Nanobody mutations at the surface of a RelE toxin

The target is the addiction module toxin RelE from an unclassified Candidatus Melainabacteria organism, possibly a single domain of the full protein. The site considered here spans several β-strands, their adjoining loops and the edge of a helix. The binder is a 125-residue nanobody, numbered sequentially rather than by an antibody scheme. All structures and outcomes are computed, and none has been tested experimentally.

Target sequence: MNWQIIDYKFKKEIDNLPVQCKKKYAVFKYISEHSGLKGIGGYPGFKLEQLKGNLKGVYSVRLNIAYRVLFIVNEEKKLIEIYEVSKHEYNQ

Starting nanobody: EVQLVESGGGLVQPGGSLRLSCAASGVTDDIIGVGWFRQAPGKGREFVATHIRTISVSRTNYADSVKGRFTISRDNAGNSVYLQMNSLRAEDTAVYYCLFGILRSSRGRRIEDYWGQGTQVTVSS

Here is the predicted structure of the unmutated complex.
């Protein structure tokens, strides 16, 4: 394993995901642990995006149309820290 | 309203040092990161340094042209950011702008950039 994924603060949110989103999160975690951001970028179904703005290193992936994971990448330390796991509703 | 005020610019000889400061007021959302950018006459605004701090990860990036000479820092209250500039060169002459990246919950989870008005740094013999 070359990368560490820091997600312990979001265990409840992950456990409460729909079954297919939990499976996709597990795939996200596996790929990230082995290949980091580069590996995730090779899977178009995640729809990897860097958040807009001039602060680089903050990204999102989609688990499905509604569920997202936001994370921060430290390339030097090979760390990915999960910042948010959430359902996005369009009525905000 | 978020307001940013830079200070600390001025005229300095090559090899000299300056410390820039930027203070934010009116911030009610999470400041996910801070930075400094600069703009020389006739050129676009270019990246100098950024610092992103989260609960368990901090990340600092510098432009190659300033690595080892410039240091970004942020006070513990988080509303001020600094740029220590050592071993200054003529090519460092520019207007320096501070940046606060604020993660706005009402804006679809976007980092919104807030810029200061700029402080002039001139390096000349």
């Amino acid at each position: 394993m070359n990368w560490q994924i820091i997600d312990y603060k979001f265990k409840k949110e992950i456990d409460n995901l729909p079954v297919q989103c939990k499976k996709k999160y597990a795939v996200f975690k596996y790929i990230s642990e082995h290949s980091g951001l580069k590996g995730i970028g090779g899977y178009p179904g995640f729809k990897l995006e860097q958040l807009k703005g001039n602060l680089k290193g903050v990204y999102s992936v989609r688990l499905n149309i509604a569920y997202r994971v936001l994370f921060i990448v430290n390339e030097e330390k090979k760390l990915i820290e999960i910042y948010e796991v959430s359902k996005h509703e369009y009525n905000q | 309203e978020v307001q940013l005020v830079e200070s600390g610019g001025g005229l300095v000889q090559p090899g000299g040092s300056l410390r820039l400061s930027c203070a934010a007021s009116g911030v009610t959302d999470d400041i996910i990161g801070v930075g400094w950018f600069r703009q020389a006459p006739g050129k676009g605004r270019e990246f100098v340094a950024t610092h992103i701090r989260t609960i368990s990860v901090s990340r600092t990036n510098y432009a190659d042209s300033v690595k080892g000479r410039f240091t970004i820092s942020r006070d513990n209250a988080g509303n001020s950011v600094y740029l220590q500039m050592n071993s200054l060169r003529a090519e460092d002459t520019a207007v320096y702008y501070c940046l606060f990246g604020i993660l706005r919950s009402s804006r679809g989870r976007r980092i919104e950039d807030y810029w200061g008005q700029g402080t002039q740094v001139t390096v000349s013999s």

The starting design has no reliably predicted binding mode. Each mutant is made from, and compared with, the best design so far, called the reference.

G33N, in CDR1, is a predicted gain for binding. A defined pose emerges, with Asn33 grazing the target's Asn54, Leu55 and Tyr83. Such light contact hardly explains the gain, although replacing glycine may steady the loop. This mutant becomes the reference.

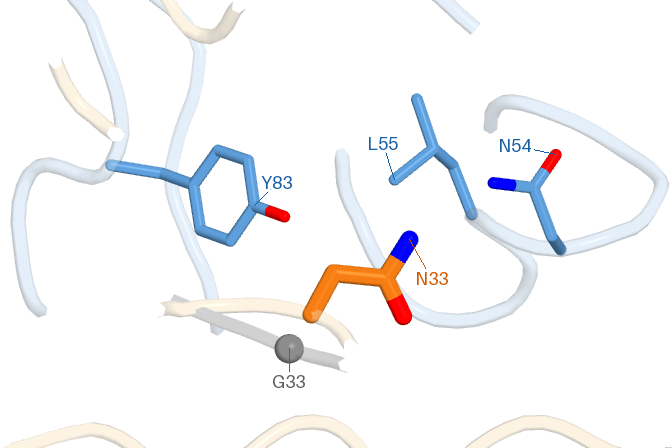
G33N near target Asn54, Leu55 and Tyr83, with the old binder laid onto the new pose (old side chain gray, new orange, target blue). Here and below, any dashes link polar atoms that lie close in one sampled model; the text counts only contacts that most of the models share.

Given R109G, in CDR3, the binder will likely bind far worse. Arg109 hydrogen-bonds to the backbone of target Lys9 and rests against Phe10 and Glu13. With glycine no dependable pose remains, suggesting that this reference relies on the long side chain.

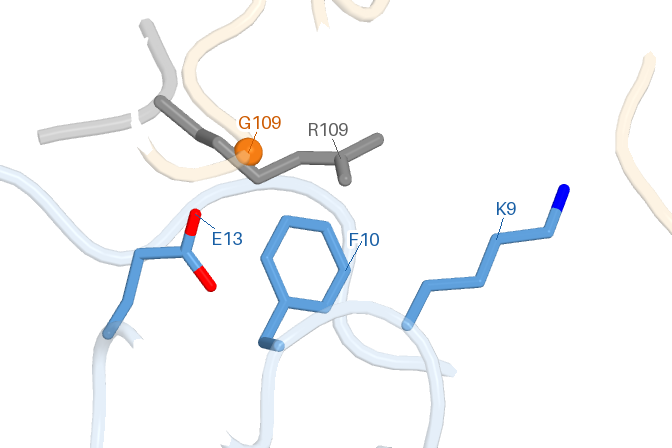
R109G beside target Lys9, Phe10 and Glu13.

In predicted binding, the G108K mutant is essentially unchanged. Like the glycine, this CDR3 lysine only brushes target Glu13 and Val85, while framework Asn61 gains contact with target Lys56. The mutation is not kept.

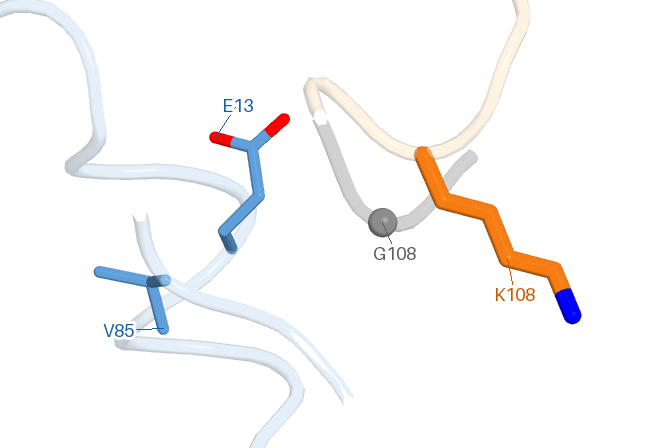
G108K beside target Glu13 and Val85.

With T50D+S56V+D113Q, the binder likely ranks below the reference. Its pose becomes uncertain. In CDR2, Thr50 lay against target Asn54, and Ser56 hydrogen-bonded to Asn74 and Glu81; Asp113 in CDR3 had no stable contact. Valine lacks the hydroxyl that engaged Glu81, a plausible cost, but the mutations cannot be judged separately.

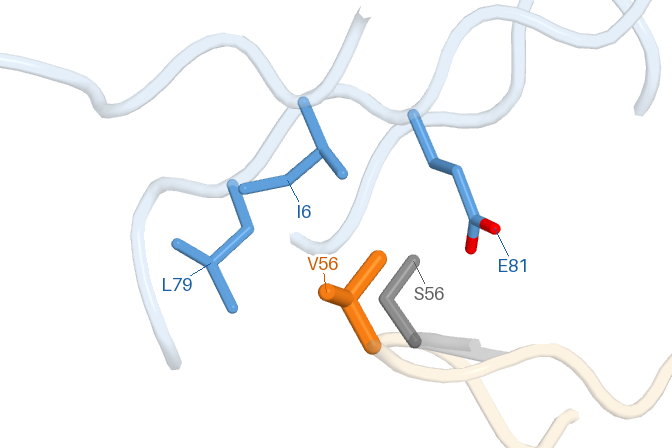
S56V beside target Ile6, Leu79 and Glu81.

Once I52M+S106A+I111F is introduced, the modelled interaction is undermined. No clear pose survives. Ile52 in CDR2 skimmed a patch including target Leu55, Ile72 and Tyr83. In CDR3, Ser106 made no lasting contact, while Ile111 leaned on target Tyr83 and bonded through its backbone to Glu84. The longer or bulkier replacements may fit poorly, though none is isolated.

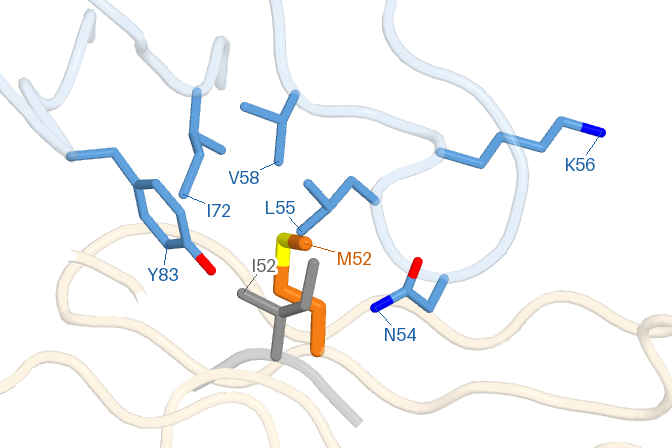
I52M among target Asn54, Leu55, Lys56, Val58, Ile72 and Tyr83.

The T50V+G108K+I111V mutant gains predicted affinity. Val50 keeps the contact with target Asn54, Val111 keeps those with Tyr83 and Glu84, and Lys108 now forms a salt bridge with Glu89. Binder Ile55 and Ser56 also settle against target Ile6 and Glu81, respectively. G108K alone made no difference, so the gain probably involves the valines or the combination. All three are carried forward.

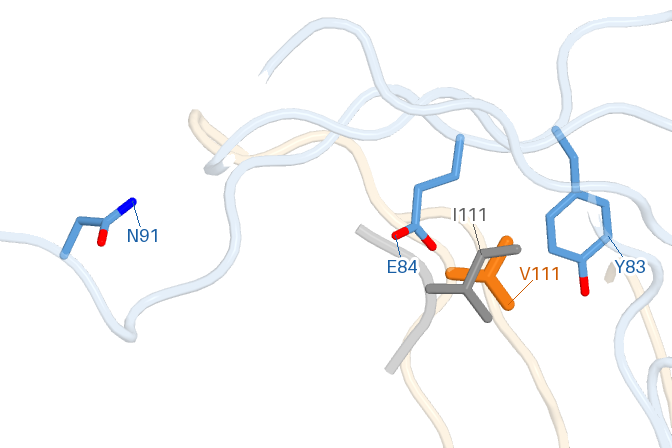
I111V beside target Tyr83, Glu84 and Asn91.

R109Y is a large predicted loss for binding. Arg109 here forms a salt bridge with target Glu13, besides its contacts with Lys9 and Phe10. Tyrosine offers neither the charge nor the flexibility, which may be why the pose is no longer well defined.

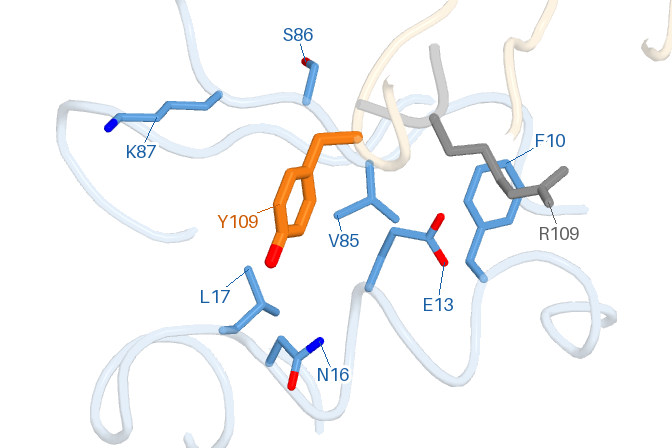
R109Y near target Phe10, Glu13, Val85 and Lys87.

If the binder carries S56D, it will likely bind much more weakly. Ser56 nestles against target Leu79 and Glu81, bonding to Glu81 through its hydroxyl and to Asn74 and Glu81 through its backbone. Aspartate would put a negative charge where a donor meets a carboxylate, a probable reason that no convincing pose is found.

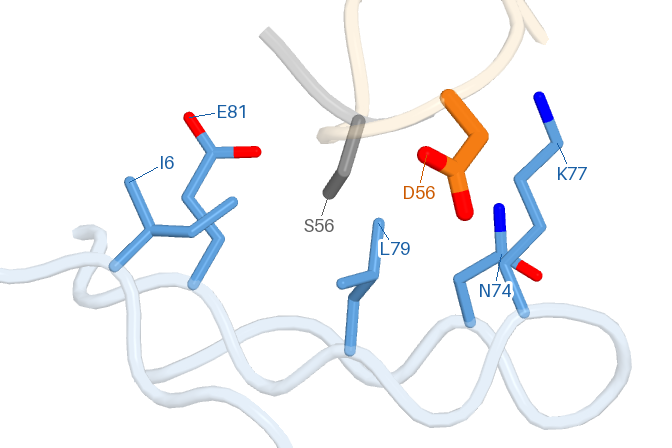
S56D near target Asn74, Leu79 and Glu81, with the mutant laid onto the earlier pose.

The L99R mutant is improved in modelled binding. At the base of CDR3, leucine and arginine alike make only glancing contact with target Asn54. However, binder Ile52 now packs against target Leu55, and Asn61 hydrogen-bonds to the backbone of target Asn54, so the benefit may be indirect. Arg99 joins the reference.

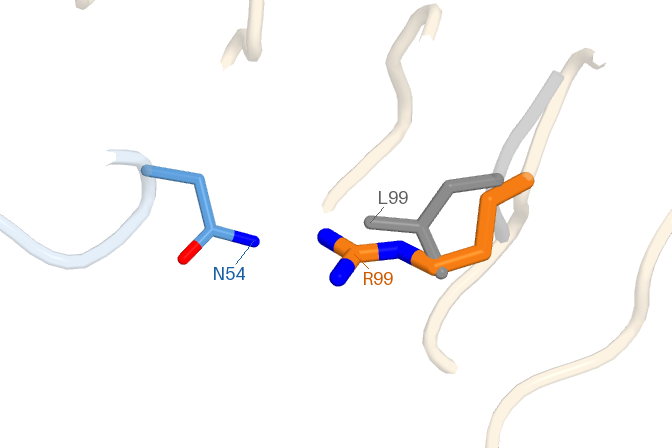
L99R beside target Asn54.

With R109G, made in this newer background, the binder likely ranks above the reference. The arginine's contacts with target Lys9 and Phe10 disappear, but Gly109 retains a backbone hydrogen bond to Glu13 and adds a main-chain bond with Val85. The same mutation was very damaging earlier; the intervening mutations may hold the binder well enough for the loop to trade side-chain contacts for backbone pairing. Gly109 is retained.

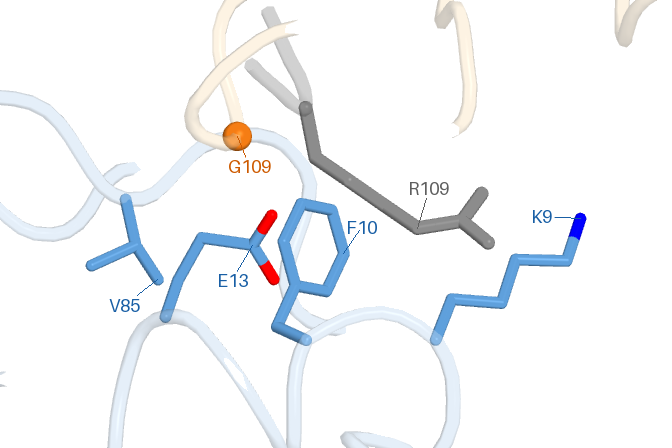
R109G beside target Lys9, Phe10, Glu13 and Val85.

Once V57W is made, the predicted interaction is severely weakened. Val57 in CDR2 sits against target Ile72 and Asn74. With tryptophan the binder cannot be placed reliably, presumably because the indole is too large for this spot.

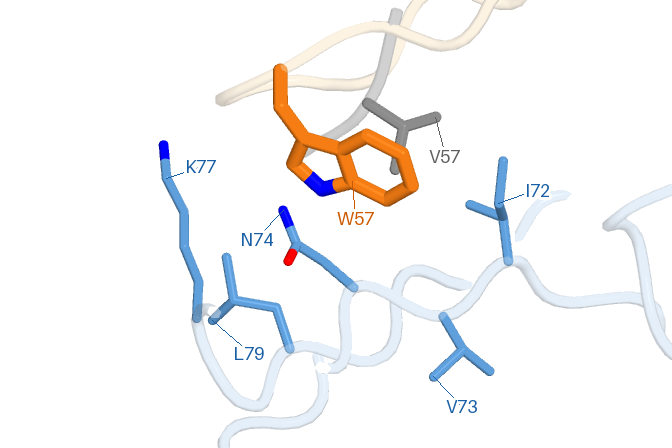
V57W near target Ile72, Val73, Asn74, Lys77 and Leu79.

The I32P+I52T+L103D mutant loses much of its predicted affinity. Pro32 in CDR1 largely gives up the packing on target Tyr83, Thr52 leaves Leu55 and merely grazes Ile72, and Asp103 in CDR3 exchanges packing on Phe10 for a salt bridge with Lys9. Binder Asn33 loses its bond to target Tyr83, binder Ile55 lets go of Glu81, and binder Lys67 approaches the like-charged target Lys56. The new polar contacts apparently fail to repay the lost hydrophobic ones, though no single mutation can be blamed.

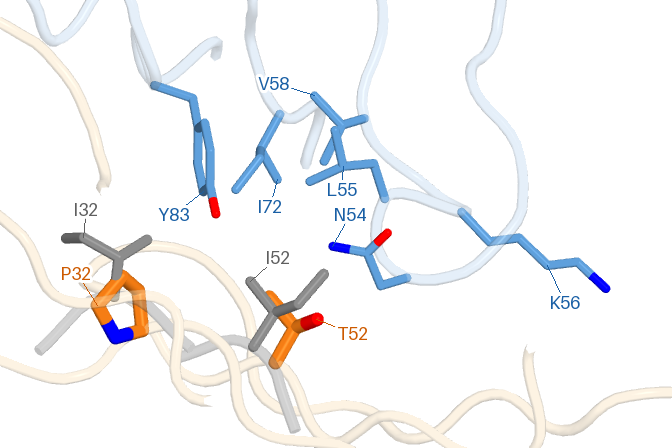
I52T and I32P near target Leu55, Ile72 and Tyr83.

I55E, in CDR2, is predicted to make little difference to binding. Ile55 packs against target Ile6, Tyr8 and Glu81. Glutamate keeps the Tyr8 packing and the backbone bond to Glu81, and adds a hydrogen bond to Tyr8. This may offset losing Ile6 and approaching the charge of Glu81. The reference keeps isoleucine.

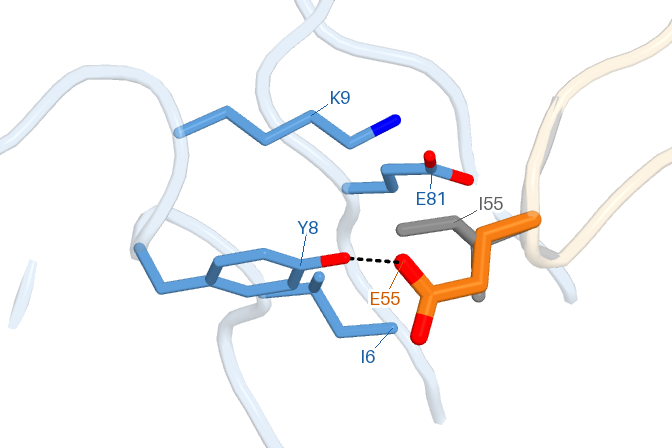
I55E beside target Ile6, Tyr8, Lys9 and Glu81.

Given R110K, the binder will likely bind much as before. Lysine preserves this CDR3 position's packing on target Glu84 but not its hydrogen bond to the Lys87 backbone, and binder Arg59 slips off target Ile72. Neither contact seems essential, and Arg110 stays.

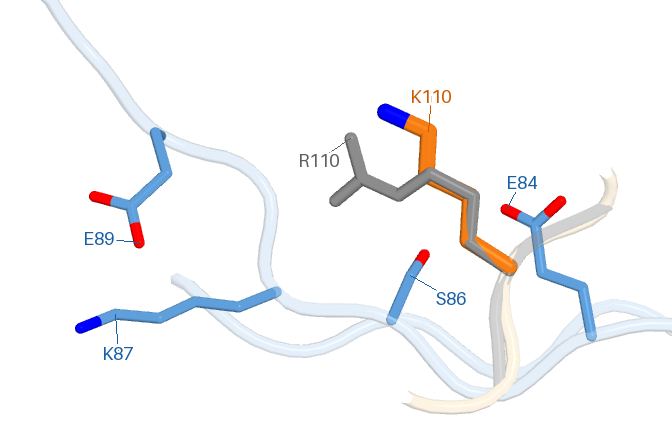
R110K beside target Glu84, Ser86, Lys87 and Glu89.

In predicted binding, the R59W mutant is impaired. Arg59 in CDR2 hydrogen-bonds to the backbones of target Gly57 and Val73 while lying on Ile72. Tryptophan packs against Gly57 and Ile72 but bonds to the Lys56 backbone instead, and binder Val57 loses touch with target Asn74. An indole probably cannot bridge the two segments as a guanidinium does.

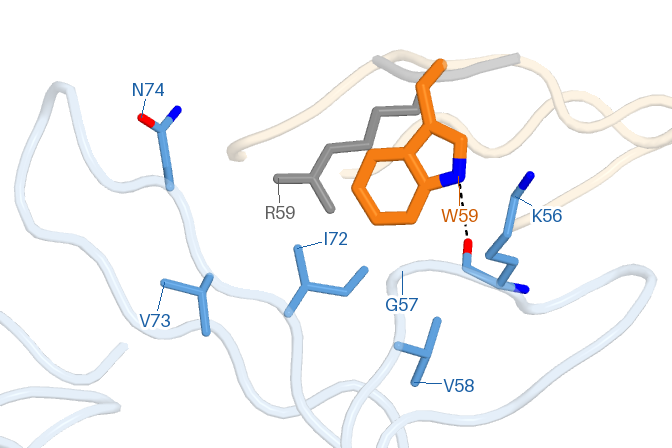
R59W near target Lys56, Gly57, Ile72, Val73 and Asn74.

With G109T, the binder likely ranks far below the reference. Threonine keeps the main-chain bond with target Val85, but packs against Glu13 instead of hydrogen-bonding to it. Its β-branched side chain may restrict a backbone geometry open to both glycine and arginine, although the contacts do not fully explain so large a loss.

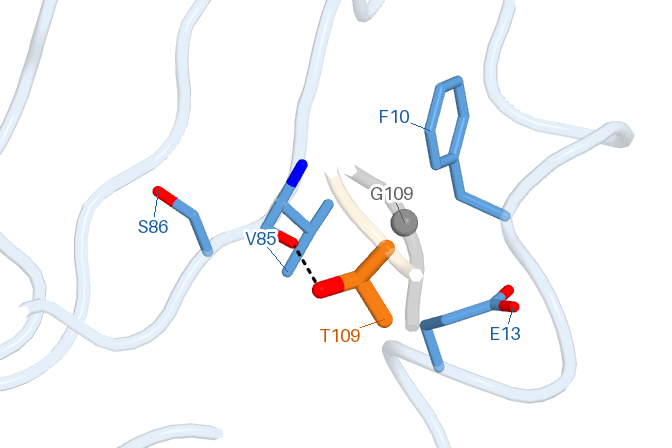
G109T beside target Phe10, Glu13, Val85 and Ser86.

The best design overall is G33N+T50V+L99R+G108K+R109G+I111V, which has a confidently modelled interface and is predicted to bind far better than the start.

Final nanobody: EVQLVESGGGLVQPGGSLRLSCAASGVTDDIINVGWFRQAPGKGREFVAVHIRTISVSRTNYADSVKGRFTISRDNAGNSVYLQMNSLRAEDTAVYYCRFGILRSSRKGRVEDYWGQGTQVTVSS

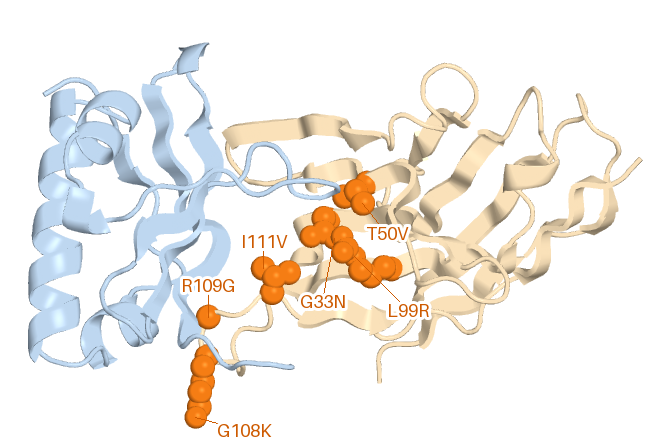
The final complex, with the target pale blue, the binder pale orange and side chains that differ from the start as orange spheres.

The predictions favor a binder that combines backbone hydrogen bonds with compact hydrophobic packing. In CDR2, a small hydroxyl donor at position 56 suits target Glu81, supported by binder Thr54. Valine at 57 fits against target Ile72 and Asn74, and arginine at 59 reaches the backbones of target Gly57 and Val73. Target Tyr83 takes packing from binder Ile32 and Val111 and a hydrogen bond from Asn33. Target Asn54 is enclosed by binder Phe37, Phe47 and Val50, with hydrogen bonds from Asn61 and Arg99. Binder Ile52 and Leu103 cover target Leu55 and Phe10, respectively, and binder Asp30 pairs with target Lys9.

In CDR3, the backbones of positions 109 and 111 bond to target Val85 and Glu84. Glycine is favored at 109 only in the later background; in the earlier one, arginine does far better. Binder position 55 tolerates glutamate and 110 tolerates lysine, while Lys108 has no steady contact in the final model. The predictions argue against aspartate at 56, tryptophan at 57 or 59, tyrosine or threonine at 109, and jointly removing the hydrophobic side chains at 32, 52 and 103.